The surface this nanobody covers is a helix, a short loop and a neighbouring strand of a DUF4170 domain-containing protein from Acetobacteraceae. The helix offers aromatic and aliphatic side chains among charged ones, and the strand offers backbone groups for hydrogen bonding. All structures and binding effects here are computed, not measured, and may be mistaken.

The target: MNDPLASREIWVVWGGIFRDTSFTDLEAGTEELHGPFHSLADAEKVWLERMRRMVDIASHRLFVLRAVPAAGNTP

The starting nanobody: EVQLVESGGGLVQPGGSLRLSCAASGGTLSNSFAGWFRQAPGKEREFVAAISMRYGITAYADSVKGRFTISADNSKNTAYLQMNSLKPEDTAVYYCAKLQPGEDPDWGQGTLVTVSS

The predicted pose of the binder on its target:
Amino acid sequence: MNDPLASREIWVVWGGIFRDTSFTDLEAGTEELHGPFHSLADAEKVWLERMRRMVDIASHRLFVLRAVPAAGNTP
Amino acid sequence: EVQLVESGGGLVQPGGSLRLSCAASGGTLSNSFAGWFRQAPGKEREFVAAISMRYGITAYADSVKGRFTISADNSKNTAYLQMNSLKPEDTAVYYCAKLQPGEDPDWGQGTLVTVSS
Repeated sequence: MNDPLASREIWVVWGGIFRDTSFTDLEAGTEELHGPFHSLADAEKVWLERMRRMVDIASHRLFVLRAVPAAGNTP
Repeated sequence: EVQLVESGGGLVQPGGSLRLSCAASGGTLSNSFAGWFRQAPGKEREFVAAISMRYGITAYADSVKGRFTISADNSKNTAYLQMNSLKPEDTAVYYCAKLQPGEDPDWGQGTLVTVSS
């Protein structure tokens, strides 16, 4: 059984509409998560597709995040 | 904060061409997308095109595909929009934007493009 994560980057796009522009608390029901992606380029492409429709909403924010294995889960 | 200055707008006949420039100062575009949006009178601002300054990956609105080409020159901290086969419905104020994950957009002042006989 092969380990499909042995040499792969994993990226996600995460965020939503926050309660204010401090970006600490999400509005209920607005959280979005996209992925997994296996390159930064692919994640940023999806980030752009989501953000280009939301640029005028000041409390909307999406982050591009790289996943790392938890301690002890290194392939 | 980055400052964006658009140029190249003007009056052009249908079927004509224009090239817009977006020069950045006070910061770099190299780790972001440079984008173009447009707003016609009485309409919401809409996406036109974007380019990843790092990767050169492009995206276009369906309404401009095949007619508009976005490009970049990182050494000049500048993005360009080549607009060919212009139509009256392309008339709008065109805004350059710096778009980076986790940050607010930075906007330019806009440059007017009028496509009319």

Numbering runs sequentially along each chain, not by an antibody scheme. Along the target's helix, the binder's CDR1 Phe33 rests on Glu44, Trp47 and Leu48, while its CDR2 covers Ala41, Lys45 and Leu48. CDR3 reaches from the target's Trp47 to the strand at Arg61 to Val64, and the framework meets the target's Arg52, Val55 and Asp56. Each round edits the baseline, the best binder so far.

Consider first S52D+I57S+G102S. Relative to the baseline, predicted affinity is lowered. In CDR2, Asp52 brings a negative charge near the target's Glu44, Ser57 gives up isoleucine's packing on target Lys45, and Tyr55 leaves target Ala41. CDR3's Ser102 keeps its backbone hydrogen bonds and adds contact with target Phe63, so the CDR2 changes are the likelier cost.

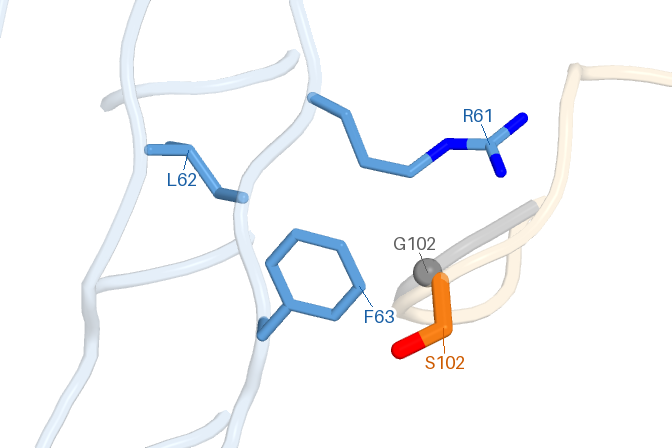
G102S beside target Arg61, Leu62 and Phe63, with the old side chain gray, the new one orange and target residues blue. Throughout, dashed lines are the polar contacts of just the one model drawn; a bond that most other predictions lack is treated as absent in the text.

Under F33R+P101A+G102N, predicted affinity moves sharply downward. The complex has no reliable placement, so only the old contacts can guide us. Binder Phe33 and Pro101 both lie against the target's Trp47, and trading one for a charge while shrinking the other plausibly undoes that hydrophobic cluster.

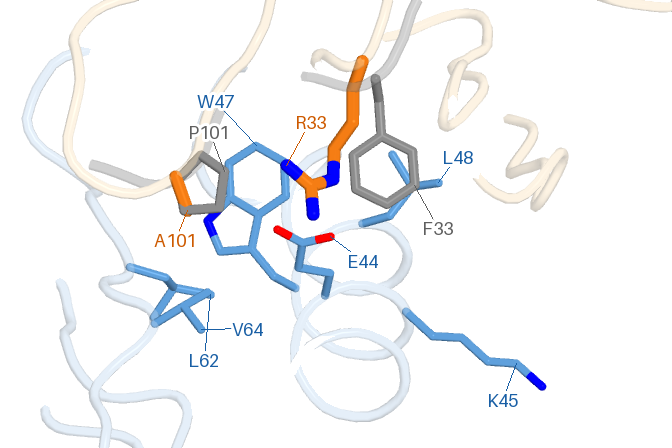
F33R and P101A with target Glu44, Trp47, Leu48 and Val64.

Against the target, Y55L+L99I+P105F makes for a much worse predicted binder, with no dependable docking. Binder Tyr55 covered target Ala41, Leu99 lay on target Trp47, and Pro105 only grazed target Val55. Isoleucine branches closer to the backbone than leucine and may fit the indole less well, though any of the edits could be responsible.

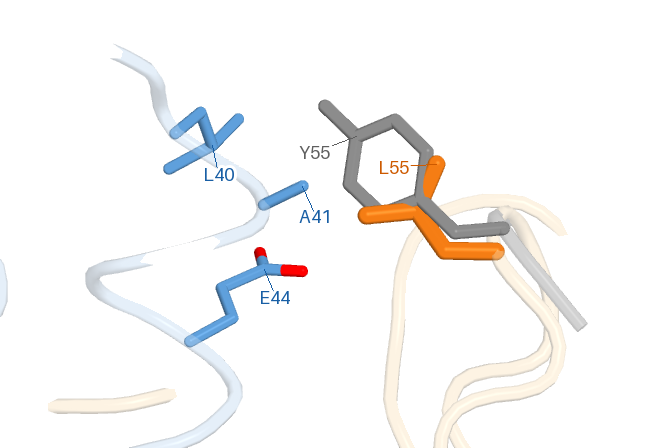
Y55L near target Leu40, Ala41 and Glu44.

Take S52H+P101V+G102I: computed affinity is greatly lowered, and the binding mode is unresolved. Binder Ser52 had no steady partner, but Pro101 touched target Trp47 and Val64, and Gly102 hydrogen-bonded to the backbone of target Leu62. Branched residues may not reproduce the loop shape that proline and glycine allow.

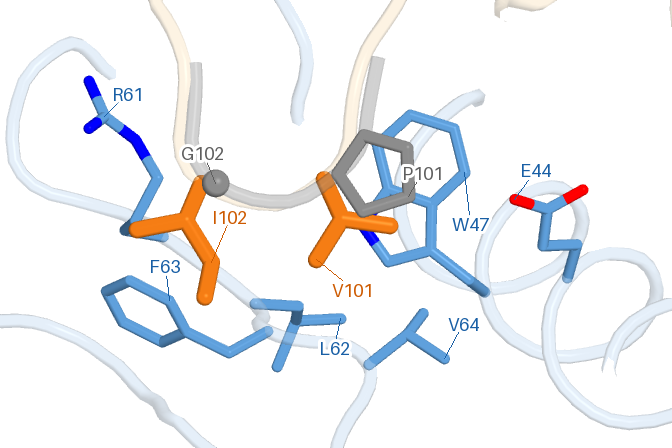
P101V and G102I, overlaid on the baseline's pose, with target Trp47 and Arg61 to Val64.

With F33I+Y55H+D104L, expected affinity drops steeply, and no convincing complex forms. The binder gives up its flat ring beside target Trp47, its tyrosine on target Ala41 and Asp104's salt bridge to target Arg61. These losses cannot be ranked from this variant.

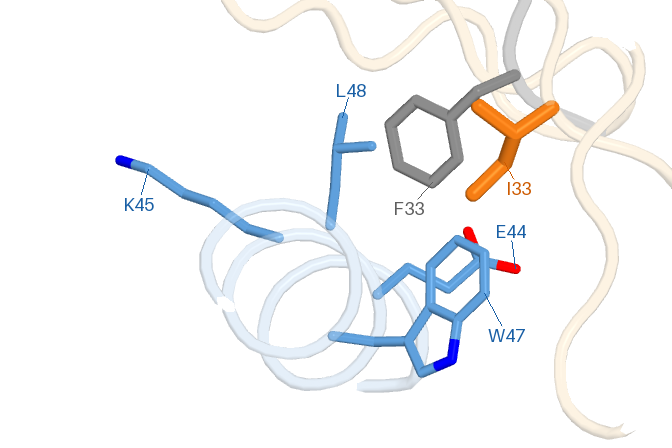
F33I among target Glu44, Lys45, Trp47 and Leu48.

S52V+Y55P+L99M makes for a far poorer binder in the model, again without a trustworthy placement. Proline at 55 constrains the CDR2 backbone, and methionine puts a more flexible chain where Leu99 met target Trp47. Either might matter, as might the added bulk at binder position 52.

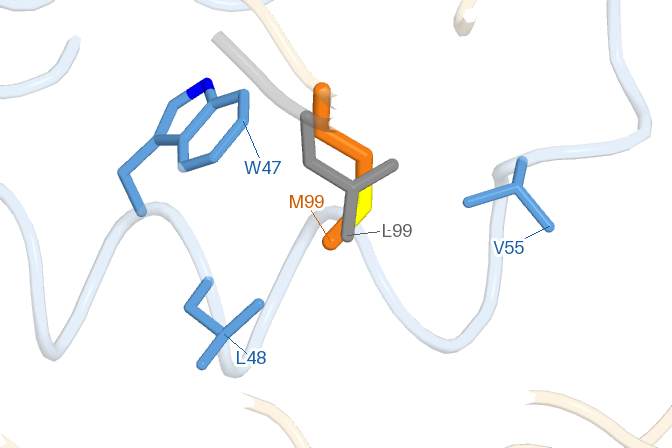
L99M, overlaid on the baseline's pose, with target Trp47, Leu48 and Val55.

Consider F33L+S52Y+I57V. Predicted affinity is much lower, and the docking is uncertain. Leu33 remains hydrophobic but lacks the aromatic face that lay on the target's helix. In CDR2, Val57 has less reach toward target Lys45, and Tyr52 needs far more room than serine.

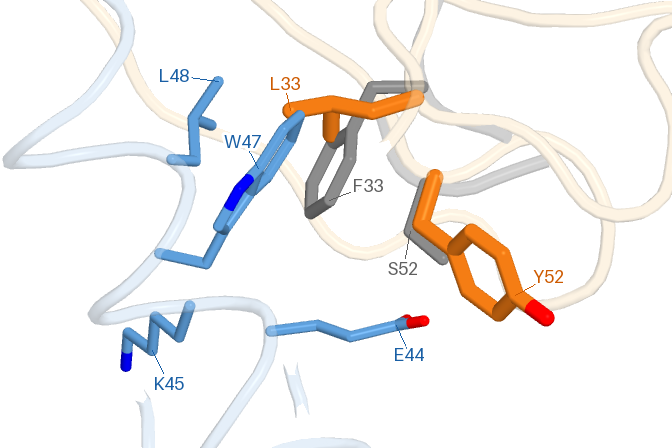
F33L and S52Y, overlaid on the baseline's pose, with target Glu44, Lys45, Trp47 and Leu48.

Under A50P+A59P+G102N, computed affinity falls a long way. In CDR2, Pro50 loses alanine's contact with target Leu48, and Pro59 only brushes target Arg52. Asn102 meets target Phe63 and hydrogen-bonds to the backbone of target Val64, but glycine's bonds to target Arg61 and Leu62 are gone. The binder's own Glu44 also comes near the target's Asp56, a likely repulsion.

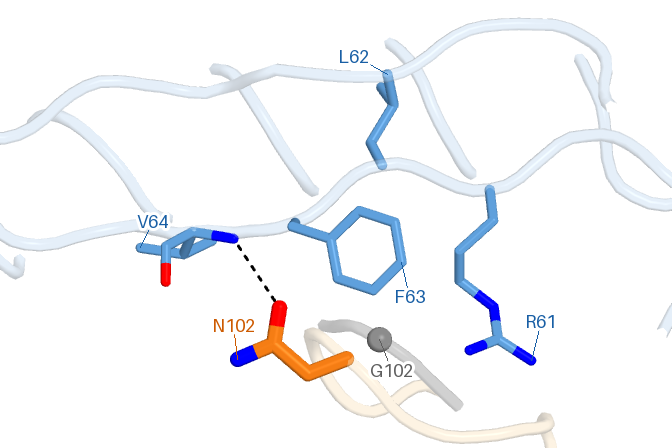
G102N along target Arg61 to Val64.

Y55L+E103D+P105T makes for a worse predicted binder. Leu55 still covers target Ala41, now joined by binder Ile57, while CDR3's Asp103 and Thr105 graze target Arg61 and Val55 as their predecessors did. The contacts do not explain the decline.

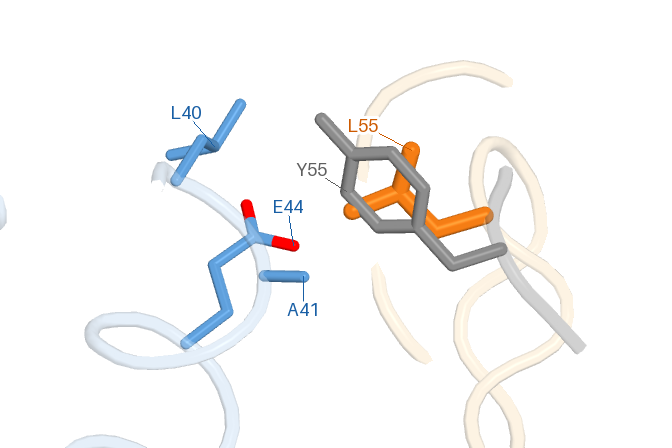
Y55L with target Leu40, Ala41 and Glu44.

Take R54H+Q100W+P101M: modelled affinity is strongly reduced, with no clear binding mode. Binder Arg54 only skimmed target Leu40 and Glu44, and Gln100 skimmed target Trp47. Pro101 was the close contact, making its loss a natural suspect, although a bulky tryptophan next door could also disturb CDR3.

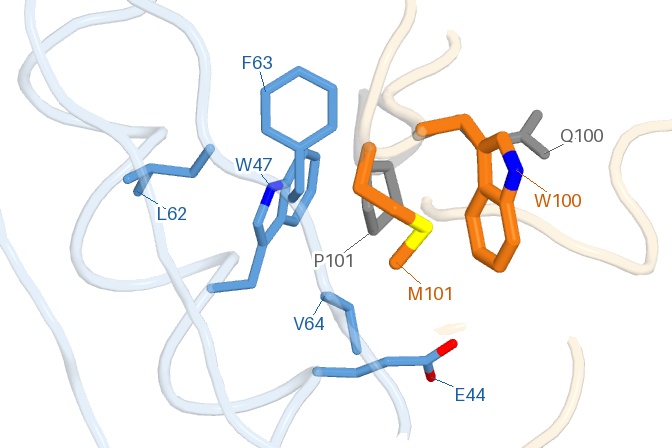
P101M and Q100W with target Trp47 and Leu62 to Val64.

Under I57T+P101D+P105A, predicted affinity moves far downward, and the binder cannot be reliably placed. Asp101 would put a carboxylate against the target's nonpolar Trp47 and Val64, probably at a desolvation cost. Thr57 offers less hydrocarbon to target Lys45, and Ala105 removes another CDR3 proline.

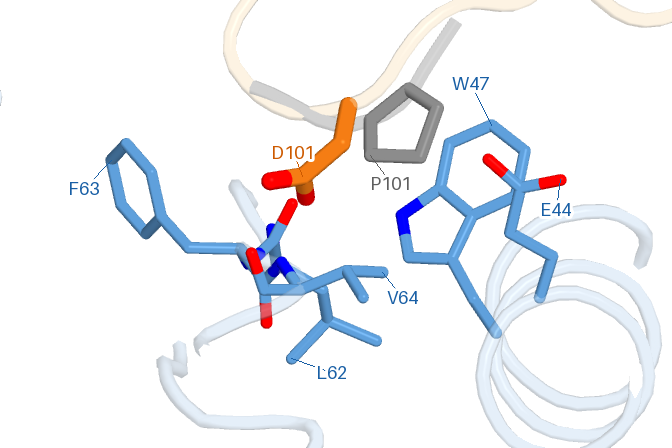
P101D, overlaid on the baseline's pose, with target Glu44, Trp47 and Val64.

F33E+A50V+A59K makes for a much weaker predicted binder, with no settled docking. Glu33 would set an acid beside the target's own Glu44. Val50 adds bulk where alanine already met target Leu48, and Lys59 brings positive charge to a position near target Arg52.

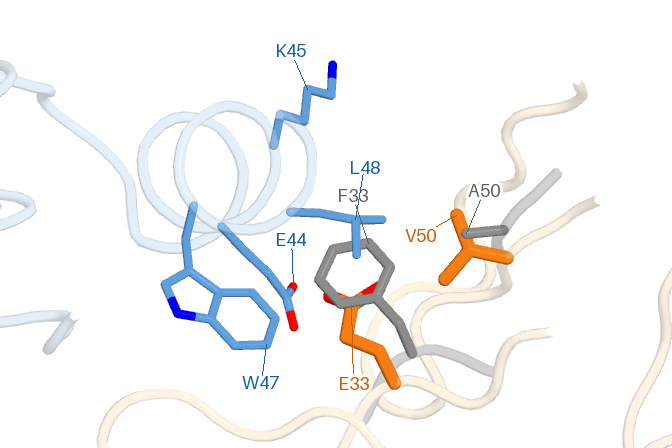
F33E and A50V with target Glu44, Trp47 and Leu48.

Consider A50I+Y55S+A59L. Expected affinity is lowered, and the nanobody docks differently. Ser55 hydrogen-bonds to target Glu31, Leu59 lies on the target's Leu33, His34 and Gly35, and Ile50 just grazes that same leucine. Larger side chains at 50 and 59 may leave too little room for the helix in the original arrangement.

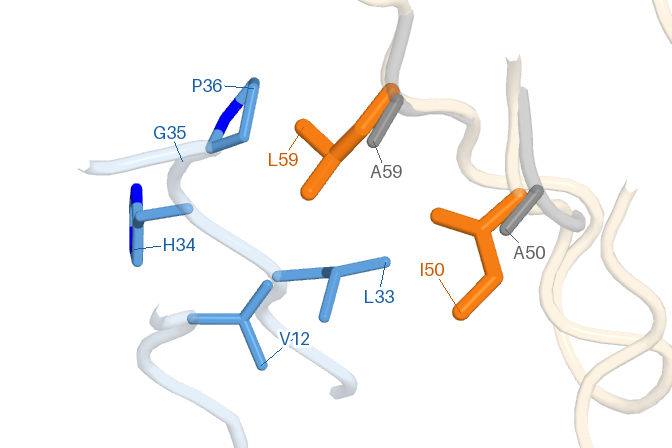
A59L and A50I, with the baseline laid onto the new pose, near target Leu33, His34 and Gly35.

With Y55H+P101Y+G102Q, computed affinity drops heavily, and no credible complex emerges. Besides changing the residue over target Ala41, this replaces the compact proline and glycine between the target's Trp47 and its strand. The larger residues may spoil the backbone pairing with target Leu62.

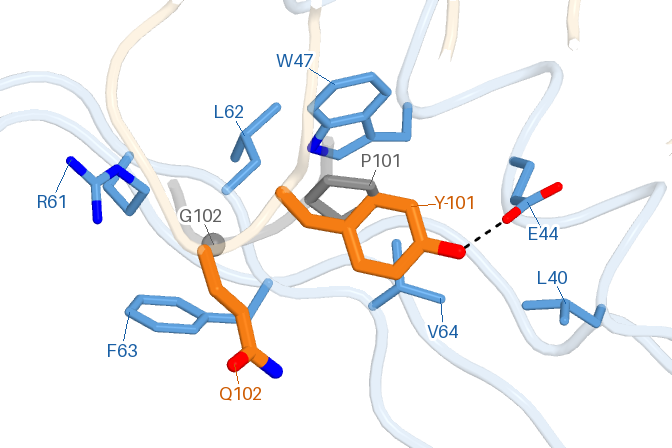
P101Y and G102Q with target Trp47 and Arg61 to Val64.

Against the target, F33Y+Y55G+D104V makes for a better predicted binder, and it becomes the baseline. Tyr33 keeps the ring's packing on the helix and adds a hydrogen bond to target Glu44. Gly55 lets go of target Ala41, which binder Ile57 now covers, and Val104 packs against target Arg61 in place of the salt bridge. So neither Tyr55 nor that salt bridge is indispensable, though no single edit can claim the gain.

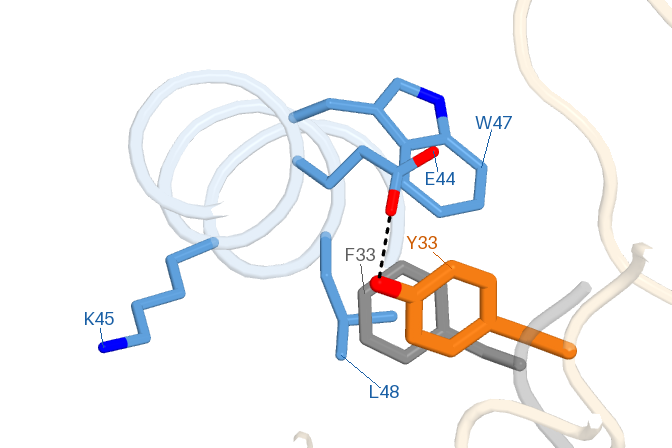
F33Y with target Glu44, Lys45, Trp47 and Leu48.

Take I57L+P101R+E103D: relative to this new baseline, predicted affinity is greatly lowered, and the placement is unreliable. Arg101 puts a long, charged chain where proline fitted against target Trp47 and Val64. Leu57 reshapes the contact with target Ala41 and Lys45, while binder position 103 hardly reached target Arg61 to begin with.

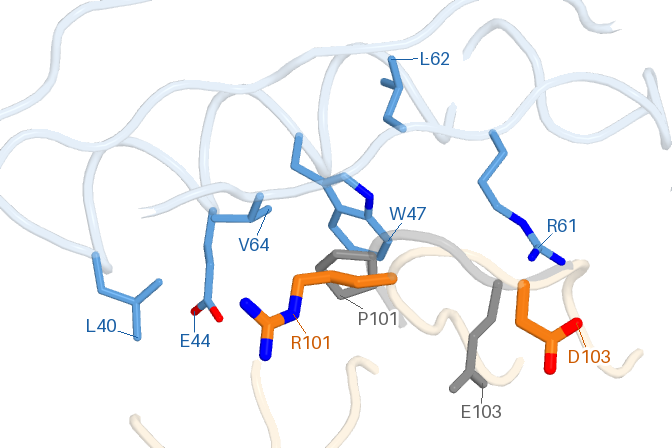
P101R and E103D with target Trp47, Arg61 and Val64.

Under Y33F+R54K+I57W, predicted affinity moves upward, and these edits are carried forward. Phe33 stays on target Glu44 and Trp47 but loses tyrosine's hydrogen bond and the Leu48 contact. Lys54 does not keep the salt bridge that Arg54 makes with target Glu44 in the previous baseline. Trp57 spreads across target Glu44, Lys45 and Leu48, and I suspect that broad packing outweighs the lost polar bonds, though it is never tested alone.

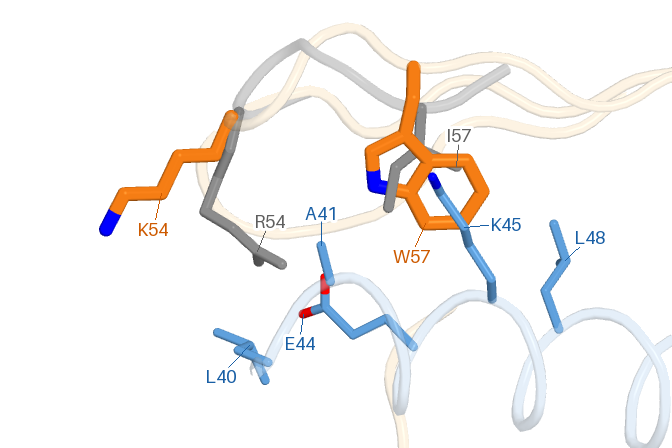
I57W and R54K with target Ala41, Glu44, Lys45 and Leu48.

G102Y+V104E+P105D makes for a far worse binder in the model, with no dependable docking. Tyr102 adds a large ring where the binder pairs with target Leu62, and Asp105 replaces a proline that by now packs on target Val55. Glu104 could in principle pair with target Arg61, but no such compensation is evident.

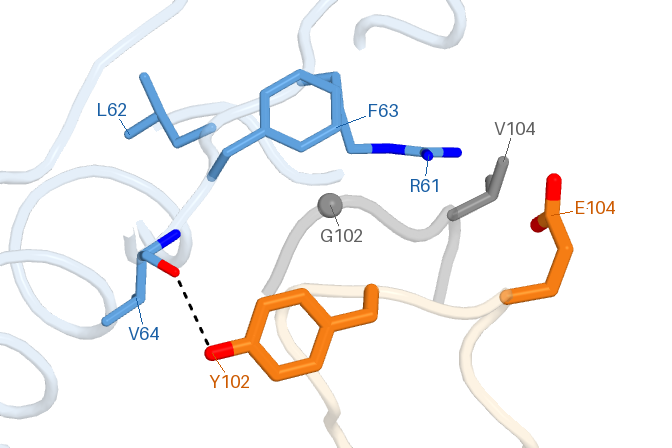
G102Y and V104E along target Arg61 to Val64.

Consider F33L+A50K+Q100F. Predicted affinity is sharply lowered, and the binding mode is undefined. The binder again loses its ring at 33, while Lys50 would force a long, charged chain against target Leu48. Phe100 enlarges a residue that only brushed target Trp47.

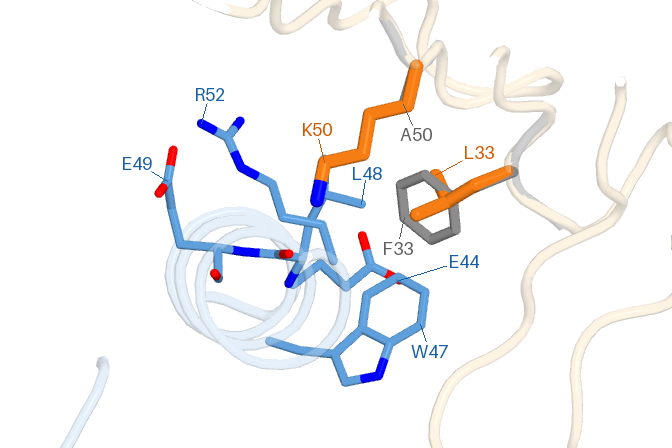
A50K and F33L, overlaid on the baseline's pose, with target Glu44, Trp47, Leu48 and Arg52.

The best design overall is the one from round 17, which differs from the start by R54K+Y55G+I57W+D104V. It is predicted to bind better than the start, with a moderately confident interface.

Its sequence: EVQLVESGGGLVQPGGSLRLSCAASGGTLSNSFAGWFRQAPGKEREFVAAISMKGGWTAYADSVKGRFTISADNSKNTAYLQMNSLKPEDTAVYYCAKLQPGEVPDWGQGTLVTVSS

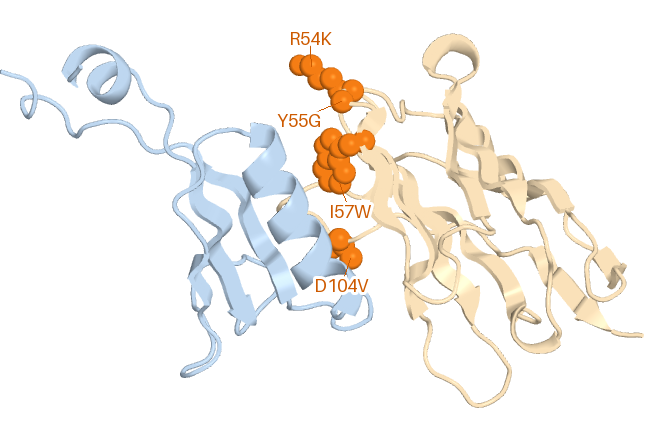
The final complex, target pale blue and binder pale orange, with side chains that differ from the start as orange spheres.

What the predictions favor is close, mostly nonpolar packing around the target's Trp47 and Leu48. On the binder, that means phenylalanine or tyrosine at 33, a small alanine at 50, a broad tryptophan at 57 and leucine at 99. In CDR3 they favor Pro101 on target Trp47 and Val64, Gly102 paired with the backbone of target Leu62, Val104 on target Arg61 and Pro105 on target Val55. The framework's Phe37, Phe47 and Trp107 cover target Arg52 and Val55, and its Arg45 forms a salt bridge with target Asp56, though none of these was varied. Binder position 55 can do without a side chain.

The predictions argue against nonaromatic residues at 33, added bulk at 50, replacing Pro101 or Gly102, and acids facing the target's Glu44. Because the edits always come in groups, these are patterns across variants, not isolated effects.